The target was an ANTAR domain-containing protein from Mesorhizobium, possibly a single domain of it. Its site was a largely hydrophobic helical surface, interrupted by several glutamines.

Target sequence: MDESPDPTPFPPPIITQEAQERWASLPGDRHLQIALKREDLDHLFLSIRECIIGQGDLANTVQALSHGNTEAAQKFFDAAQLHQRNAIEQIDRLVLHAMTTATPV

Starting design, a 93-residue minibinder: DDDFFDDDDDDDDDDDDDRLRKLAKKVLKKLKNNFRTTEKPVDKAMKAFEEASKNDDDDEAIEEALEYLLELVDSFIKQFDSNEKLVRKLMKR

Predicted structure:
């Protein structure tokens, strides 16, 4: 509540403290129902695509290094990390939706 | 395939290039193997989800397909994290 364990300027997490507290308040011994819209599922498809592109850019990084091209390698590595971050953000948005909309049944 | 027969001795006498080439080849082999093993599960997951969303309003089938896709994404994220660490070692000198 009054905790600030993150004094560093990291990107703020997509999954908010409020969502985590709501999630923790749900009964652990009941089934939960989550309503999904098509756009919520697009997060999943986009995450898969970003993962694939990111791994390809890791391979491009290594290939550039094997040819002695460190400038291209750095660009591919940065791109790989961006795609990985995007993939995680898409999943976190889906998780956020689940945490904020789940209801016990 | 032997990097050794691609002959780090014929052209240049550079130990850093040979070590980098061997490590890069090892990491590329790992990445290529990861890519080969992801294509079929991705296709299966997408087809299962498409079938579940088209056939009827069976929420359980849709949820099972979603769970499978989420497990697949989690596996990809963990693979990336492992592979990123290897590539980061290659980039440090």
């Amino acid at each position: 509540m009054d905790e600030s364990p993150d004094p560093t300027p990291f990107p703020p997490p997509i999954i908010t403290q409020e969502a985590q507290e709501r999630w923790a308040s749900l009964p652990g011994d009941r089934h939960l129902q989550i309503a999904l819209k098509r756009e919520d599922l697009d997060h999943l498809f986009l995450s898969i695509r970003e993962c694939i592109i990111g791994q390809g850019d890791l391979a491009n990084t290594v290939q550039a290094l094997s040819h002695g091209n460190t400038e291209a390698a750095q660009k591919f590595f940065d791109a790989a990390q961006l795609h990985q971050r995007n993939a995680i953000e898409q999943i976190d948005r889906l998780v956020l939706h689940a945490m904020t909309t789940a209801t016990p049944v | 395939d032997d990097d050794f027969f691609d002959d780090d001795d014929d052209d240049d006498d550079d130990d850093d290039d040979d070590r980098l080439r061997k490590l890069a080849k090892k990491v590329l082999k790992k990445l290529k193997n990861n890519f080969r093993t992801t294509e079929k599960p991705v296709d299966k997951a997408m087809k299962a989800f498409e079938e579940a969303s088209k056939n009827d309003d069976d929420d359980e089938a849709i949820e099972e397909a979603l769970e499978y896709l989420l497990e697949l994404v989690d596996s990809f994220i963990k693979q990336f994290d492992s592979n990123e660490k290897l590539v980061r070692k290659l980039m440090k000198r």

The binder met this surface with two helices. Its first reached target Phe45, Leu58, Ala59 and Val62, while its second ran from target Leu41 past Cys51 to Leu65 and Phe77. All structures and outcomes here were predicted, and none came from measurement. Each mutant altered the template, the best binder design at that point.

Leu28Phe + Thr38Asn left computed binding about level, and the template stayed. Leu28 had rested against target Ala59 and Val62, whereas the ring kept only Ala59. Position 38 had no lasting contact either way. Elsewhere, binder Phe35 reached target Ile52 and binder Val42 reached target Ile48, perhaps offsetting the loss.

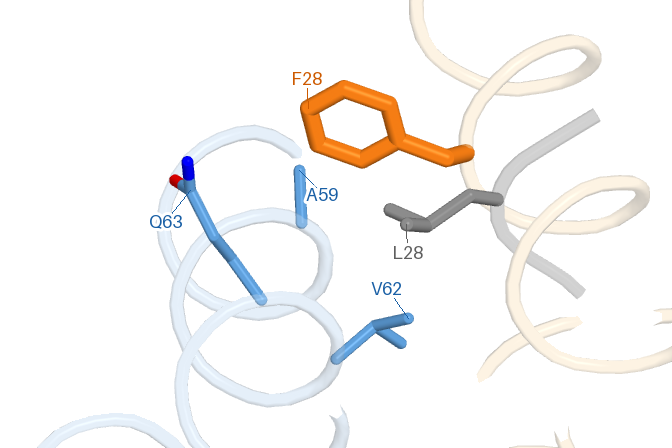
Leu28Phe beside target Ala59, Val62 and Gln63, with the old side chain gray, the new one orange and target residues blue. In every panel, a dashed line is a polar contact in that particular model; the text goes by what most predictions agree on, which may be fewer bonds.

Leu28Phe + Met91Tyr was a far poorer predicted binder, and the model could not place it reliably. Met91 had fitted among target Thr61, Leu65, Gln74 and Phe77. Since Phe28 had been tolerated before, the likelier problem was a rigid tyrosine where flexible methionine had fitted.

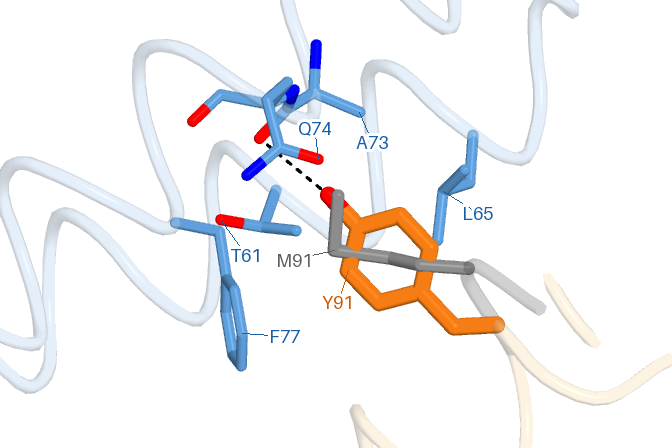
Met91Tyr with target Thr61, Leu65, Gln74 and Phe77.

With Phe35His + Val42Ala, computed binding went up, giving a new template. Phe35 had made no consistent contact, but His35 lay against target Ile52 and Gly56 and hydrogen-bonded to the Ile52 backbone, which a phenyl ring cannot do. Ala42 only grazed the target, and binder Met46 gained target Ile48. The hydrogen bond was a plausible cause, though it was not tested alone.

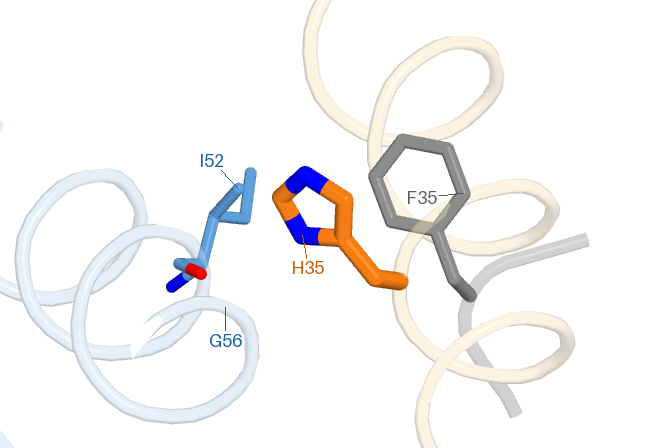
Phe35His with target Ile52 and Gly56.

Glu50Tyr + Asp74Tyr was computed to be favorable and was carried forward. Asp74 had not engaged the target, while Tyr74 settled against target Ile91, a surface better suited to a ring than a carboxylate. Tyr50 lost the glutamate's faint contact with target Phe45. The contacts pointed to position 74 without proving it responsible.

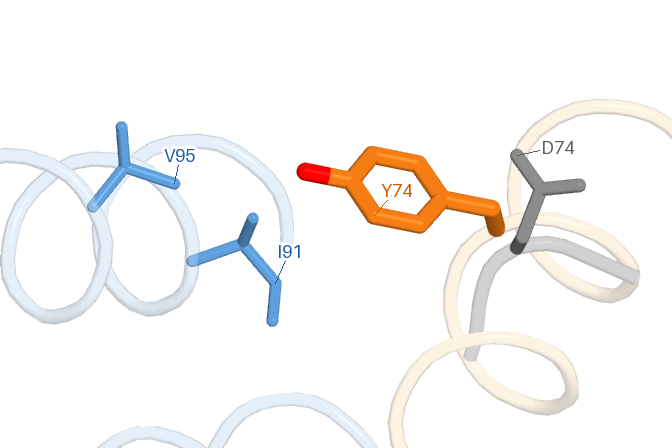
Asp74Tyr with target Ile91 and Val95.

Phe80Val + Asp81Ser made computed binding go down and was dropped. Phe80 had spanned target Gly54, Leu58, Ala80 and Gln84. Valine kept Gln84 and met target Cys51 and Gln55, but seemed too short to fill the same space. Position 81 skimmed target Gln84 before and after, and binder Ile77 lost its backbone hydrogen bond to that residue.

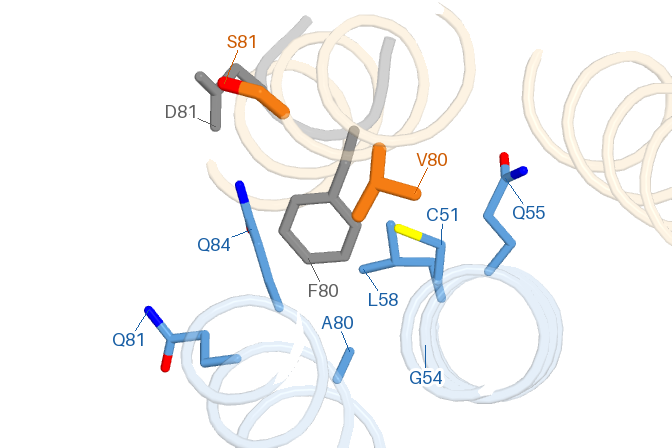
Phe80Val + Asp81Ser with target Cys51, Gly54, Gln55, Leu58, Ala80 and Gln84.

Leu28His + Phe80Glu was much less likely to bind, by the model. His28 kept target Val62 but traded Ala59 for Gln63. Glu80 lay by target Gly54, Gln55 and Gln84, having let go of Leu58 and Ala80. Both changes put polar groups where hydrophobic ones had been, so either could have been costly.

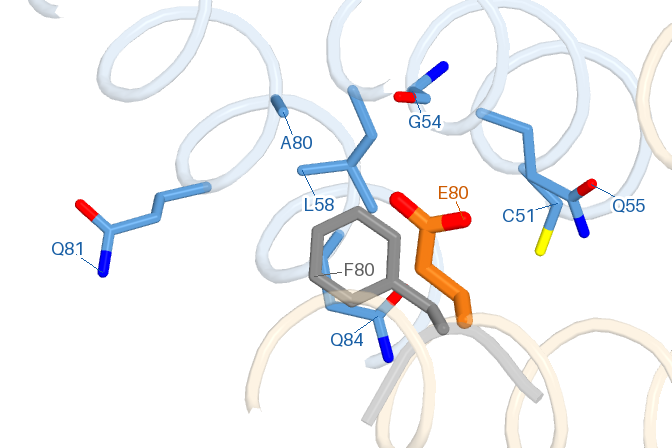
Phe80Glu with target Gly54, Gln55, Leu58, Ala80 and Gln84.

Glu39Gln + Leu70Val was a better predicted binder and became the template. Gln39 brushed target Ile52 as the glutamate had, and Val70 preserved the leucine's contact with target Leu44. Binder Phe49 lost target Leu41. These contacts did not explain the gain, although removing a charge near an isoleucine may have helped.

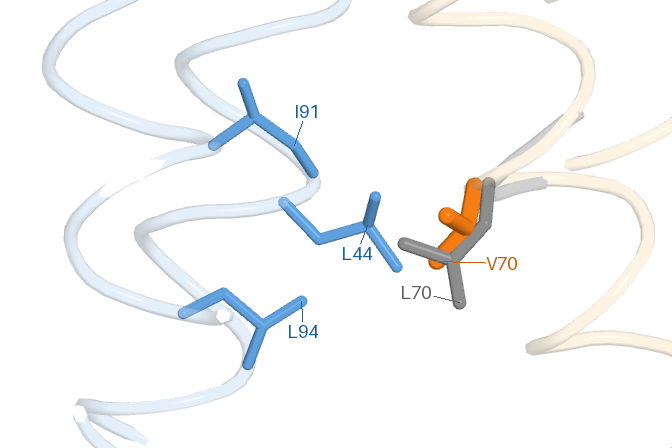
Leu70Val with target Leu44, Ile91 and Leu94.

Thr37Asn + Ile77Gln was computed to be unfavorable and was not kept. Position 37 stayed off the target. Gln77 still met target Ile88, but the backbone hydrogen bond to target Gln84 disappeared, and binder Val70 shifted from target Leu44 to Ile91. A polar amide was probably a poor partner for this hydrophobic patch.

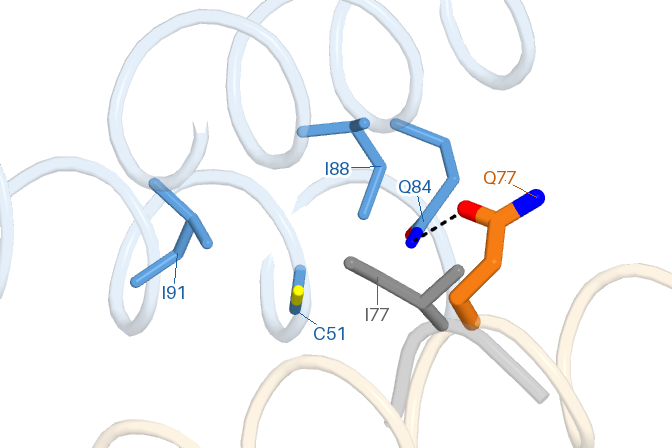
Ile77Gln with target Cys51, Gln84, Ile88 and Ile91.

For Phe49Arg + Val73Asp, computed binding went down sharply. Arg49 stayed against target Phe45, formed a salt bridge with target Asp42 and hydrogen-bonded to the backbone of target Arg38, but also approached that arginine's positive charge. Val73 had nestled among target Ser47, Ile48 and Ile91, whereas Asp73 hydrogen-bonded to Ser47, kept Ile48 and lost Ile91. The new polar bonds apparently could not repay the cost of charges on a hydrophobic surface.

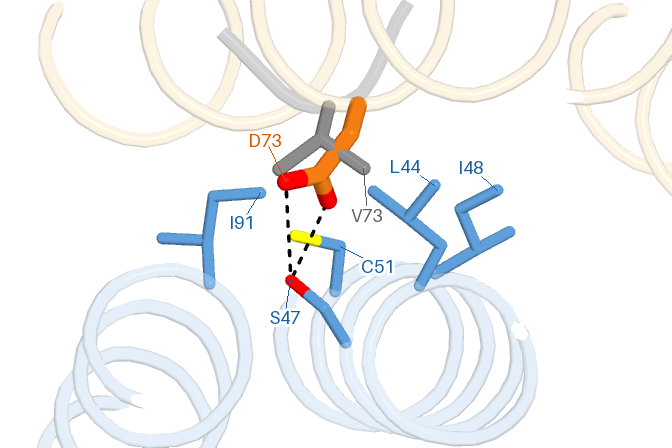
Val73Asp with target Ser47, Ile48 and Ile91.

Tyr74Asp + Ile77Leu was a much poorer predicted binder. Restoring aspartate removed position 74's contact with target Ile91. Leu77 kept target Ile88 and added Cys51, but lacked the backbone hydrogen bond to target Gln84. Losing the ring was the more drastic chemical change, though this mutant could not separate the effects.

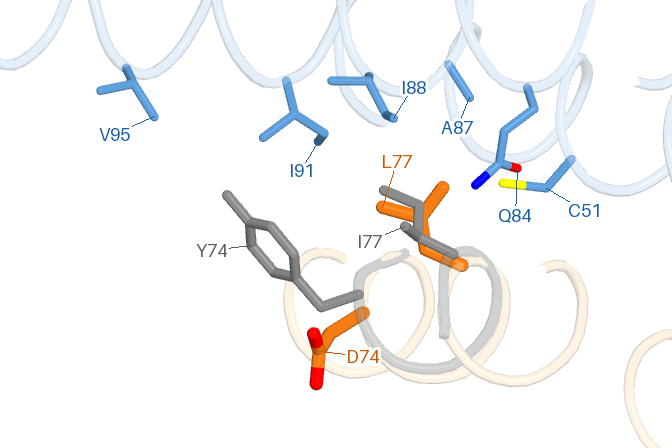
Tyr74Asp + Ile77Leu with target Cys51, Gln84, Ile88 and Ile91.

Asp7Glu + Arg88Leu was computed to be about neutral, so the template stood. Position 7, in a loop, had no persistent target contact. Leu88 leaned on target Phe77 as the arginine had, suggesting that a stretch of hydrocarbon sufficed there and the charge added little.

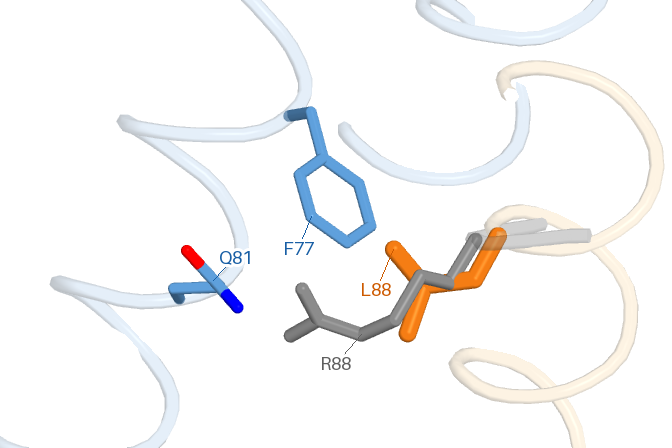
Arg88Leu with target Phe77 and Gln81.

Leu28Ile + Phe80Trp was computed to be strongly unfavorable. Ile28 kept target Val62 but lost Ala59 and Gln63. Trp80 retained the phenylalanine's partners and added target Gln81, yet hydrogen bonds from binder Ile77 to target Gln84 and from binder Asn83 to target Gln55 vanished. The larger ring may have displaced its neighbors, though the isoleucine could have shared the blame.

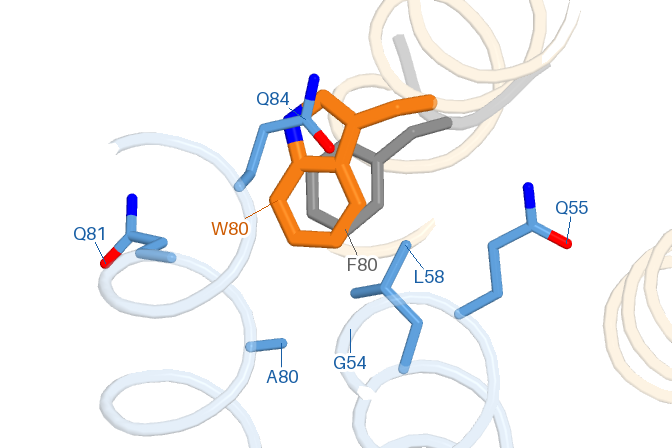
Phe80Trp with target Gly54, Gln55, Leu58, Ala80, Gln81 and Gln84.

Met46Trp + Val73Tyr was less likely to bind, by the model. Position 46 moved from target Ile48 to Phe45. Tyr73 gave up target Ile48 while reaching Cys51 and Ala87. Nearby, binder Tyr74 lost target Ile91, and binder Ile77 lost target Ile88 and its bond to Gln84. Extra bulk seemed to have cost the neighbors their fit.

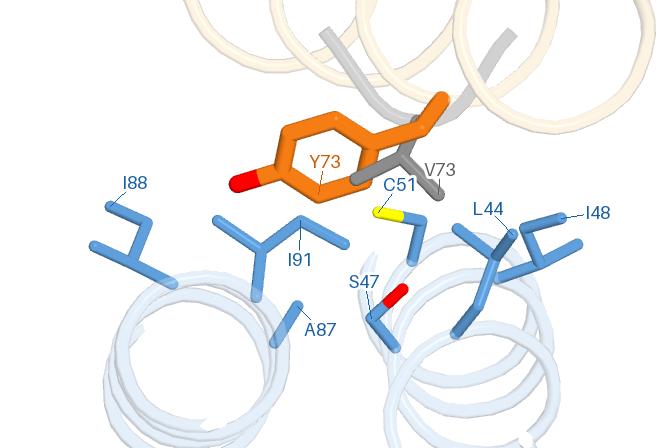
Val73Tyr with target Ser47, Ile48, Cys51, Ala87, Ile88 and Ile91.

Computed binding went down steeply with Phe49Glu + Leu69Thr. Glu49 remained against target Phe45 but sat near the like charge of target Asp42. Thr69 kept target Leu44 and Ile48 with a smaller, more polar side chain, and binder Asn83 lost its bond to target Gln55. Repulsion and reduced hydrophobic burial were both plausible causes.

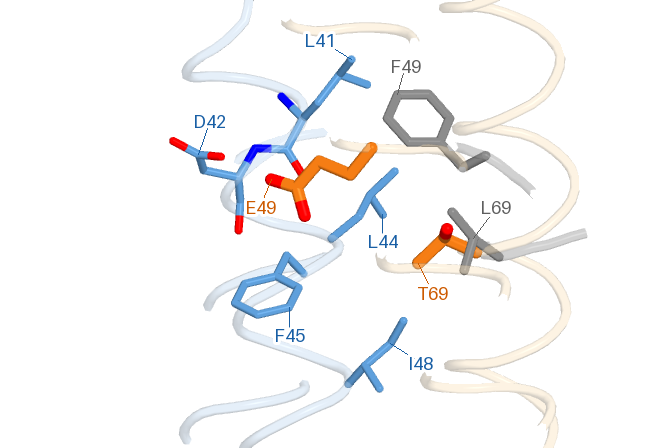
Phe49Glu + Leu69Thr with target Asp42, Leu44, Phe45 and Ile48.

Phe49Asn + Leu69Met was a poorer predicted binder. Asn49 scarcely reached target Phe45, while Met69 added that residue to the leucine's partners, target Leu44 and Ile48. Positive, negative and neutral polar replacements at 49 had now all accompanied losses, suggesting that the ring mattered, although each came with a second change.

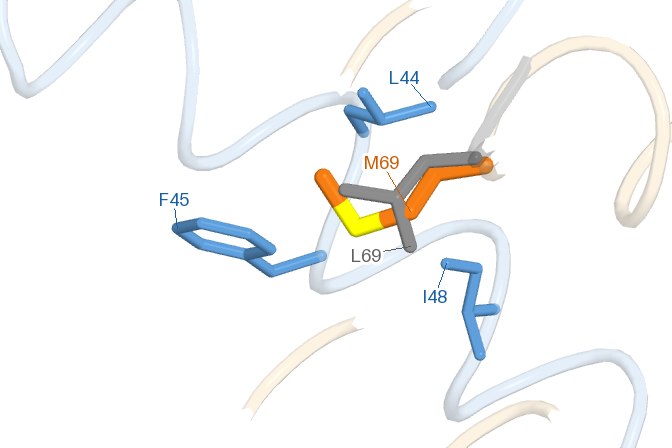
Leu69Met with target Leu44, Phe45 and Ile48.

Pro41Ala + Leu90Val was more likely to bind, by the model, and became the template. Position 90 switched from target Val62 to Leu65. Position 41 stayed off the target, but replacing proline may have steadied the first helix. Binder His35 and Phe76 gained target Gln55, the latter through a backbone hydrogen bond, and binder Gln39 settled onto target Ile52, while binder Met91 lost target Gln74. Neither change could be credited alone.

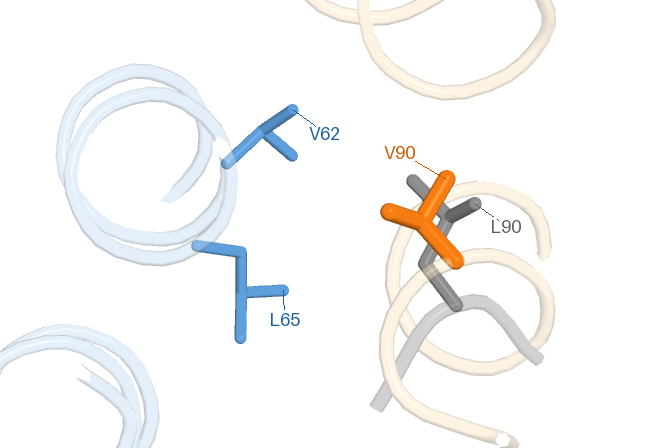
Leu90Val with target Val62 and Leu65.

Ile77Leu + Gln79Glu left computed binding essentially unchanged and was not adopted. Leu77 added target Cys51 while keeping Ile88 and, this time, the backbone hydrogen bond to target Gln84. Position 79 only brushed target Gln55 in either form. This tolerance of leucine suggested that Tyr74Asp had driven the earlier loss, though the template had since changed.

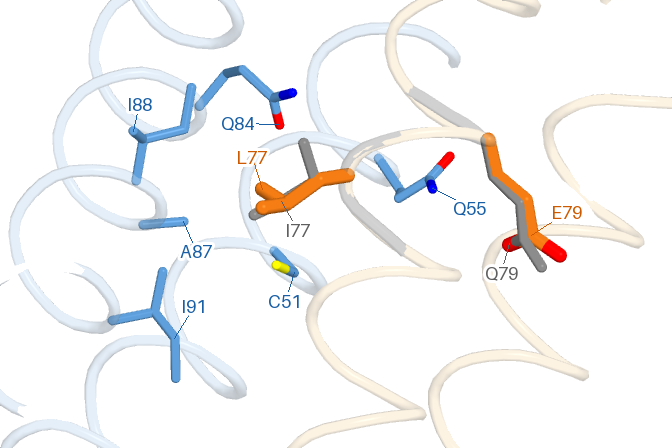
Ile77Leu + Gln79Glu with target Cys51, Gln55, Gln84 and Ile88.

The best design carried Phe35His + Glu39Gln + Pro41Ala + Val42Ala + Glu50Tyr + Leu70Val + Asp74Tyr + Leu90Val. It was a far better predicted binder than the start, with a confidently modelled interface.

Final design: DDDFFDDDDDDDDDDDDDRLRKLAKKVLKKLKNNHRTTQKAADKAMKAFYEASKNDDDDEAIEEALEYLVELVYSFIKQFDSNEKLVRKVMKR

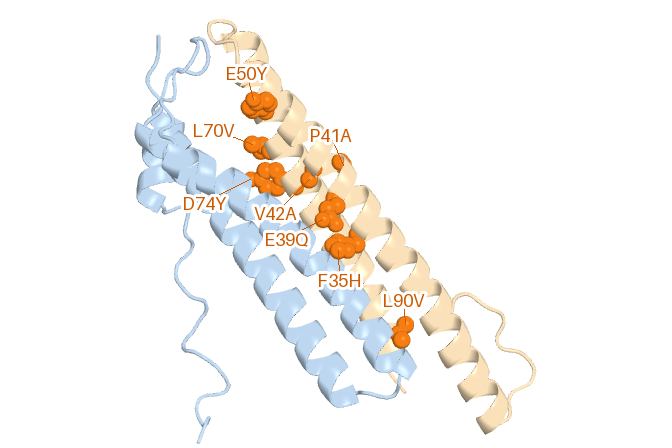
The final complex, with the target pale blue, the binder pale orange and side chains that differ from the start as orange spheres.

The predictions favored a closely fitted hydrophobic face, with the caveat that changes always came in pairs. On the binder's second helix, that meant leucine at 69 on target Leu44 and Ile48, compact valine at 73 between target Ile48 and Ile91, tyrosine at 74 on target Ile91, and isoleucine or leucine at 77 on target Ile88. Phenylalanine suited 80, against target Gly54, Leu58 and Ala80, and methionine suited 91, among target Thr61, Leu65 and Phe77. Binder Val87, never varied, also lay in this region.

On the first helix, the model favored Leu28 against target Ala59 and Val62, Phe49 on target Phe45, and His35 bonding to the backbone of target Ile52. Hydrogen bonds to target Gln55 and Gln84 were often missing in poorer predicted binders and looked worth preserving. The choices to avoid were charged or polar side chains at binder positions 49, 73, 77 and 80, aspartate at 74, a shrunken side chain at 80, and oversized rings at 73, 80 and 91.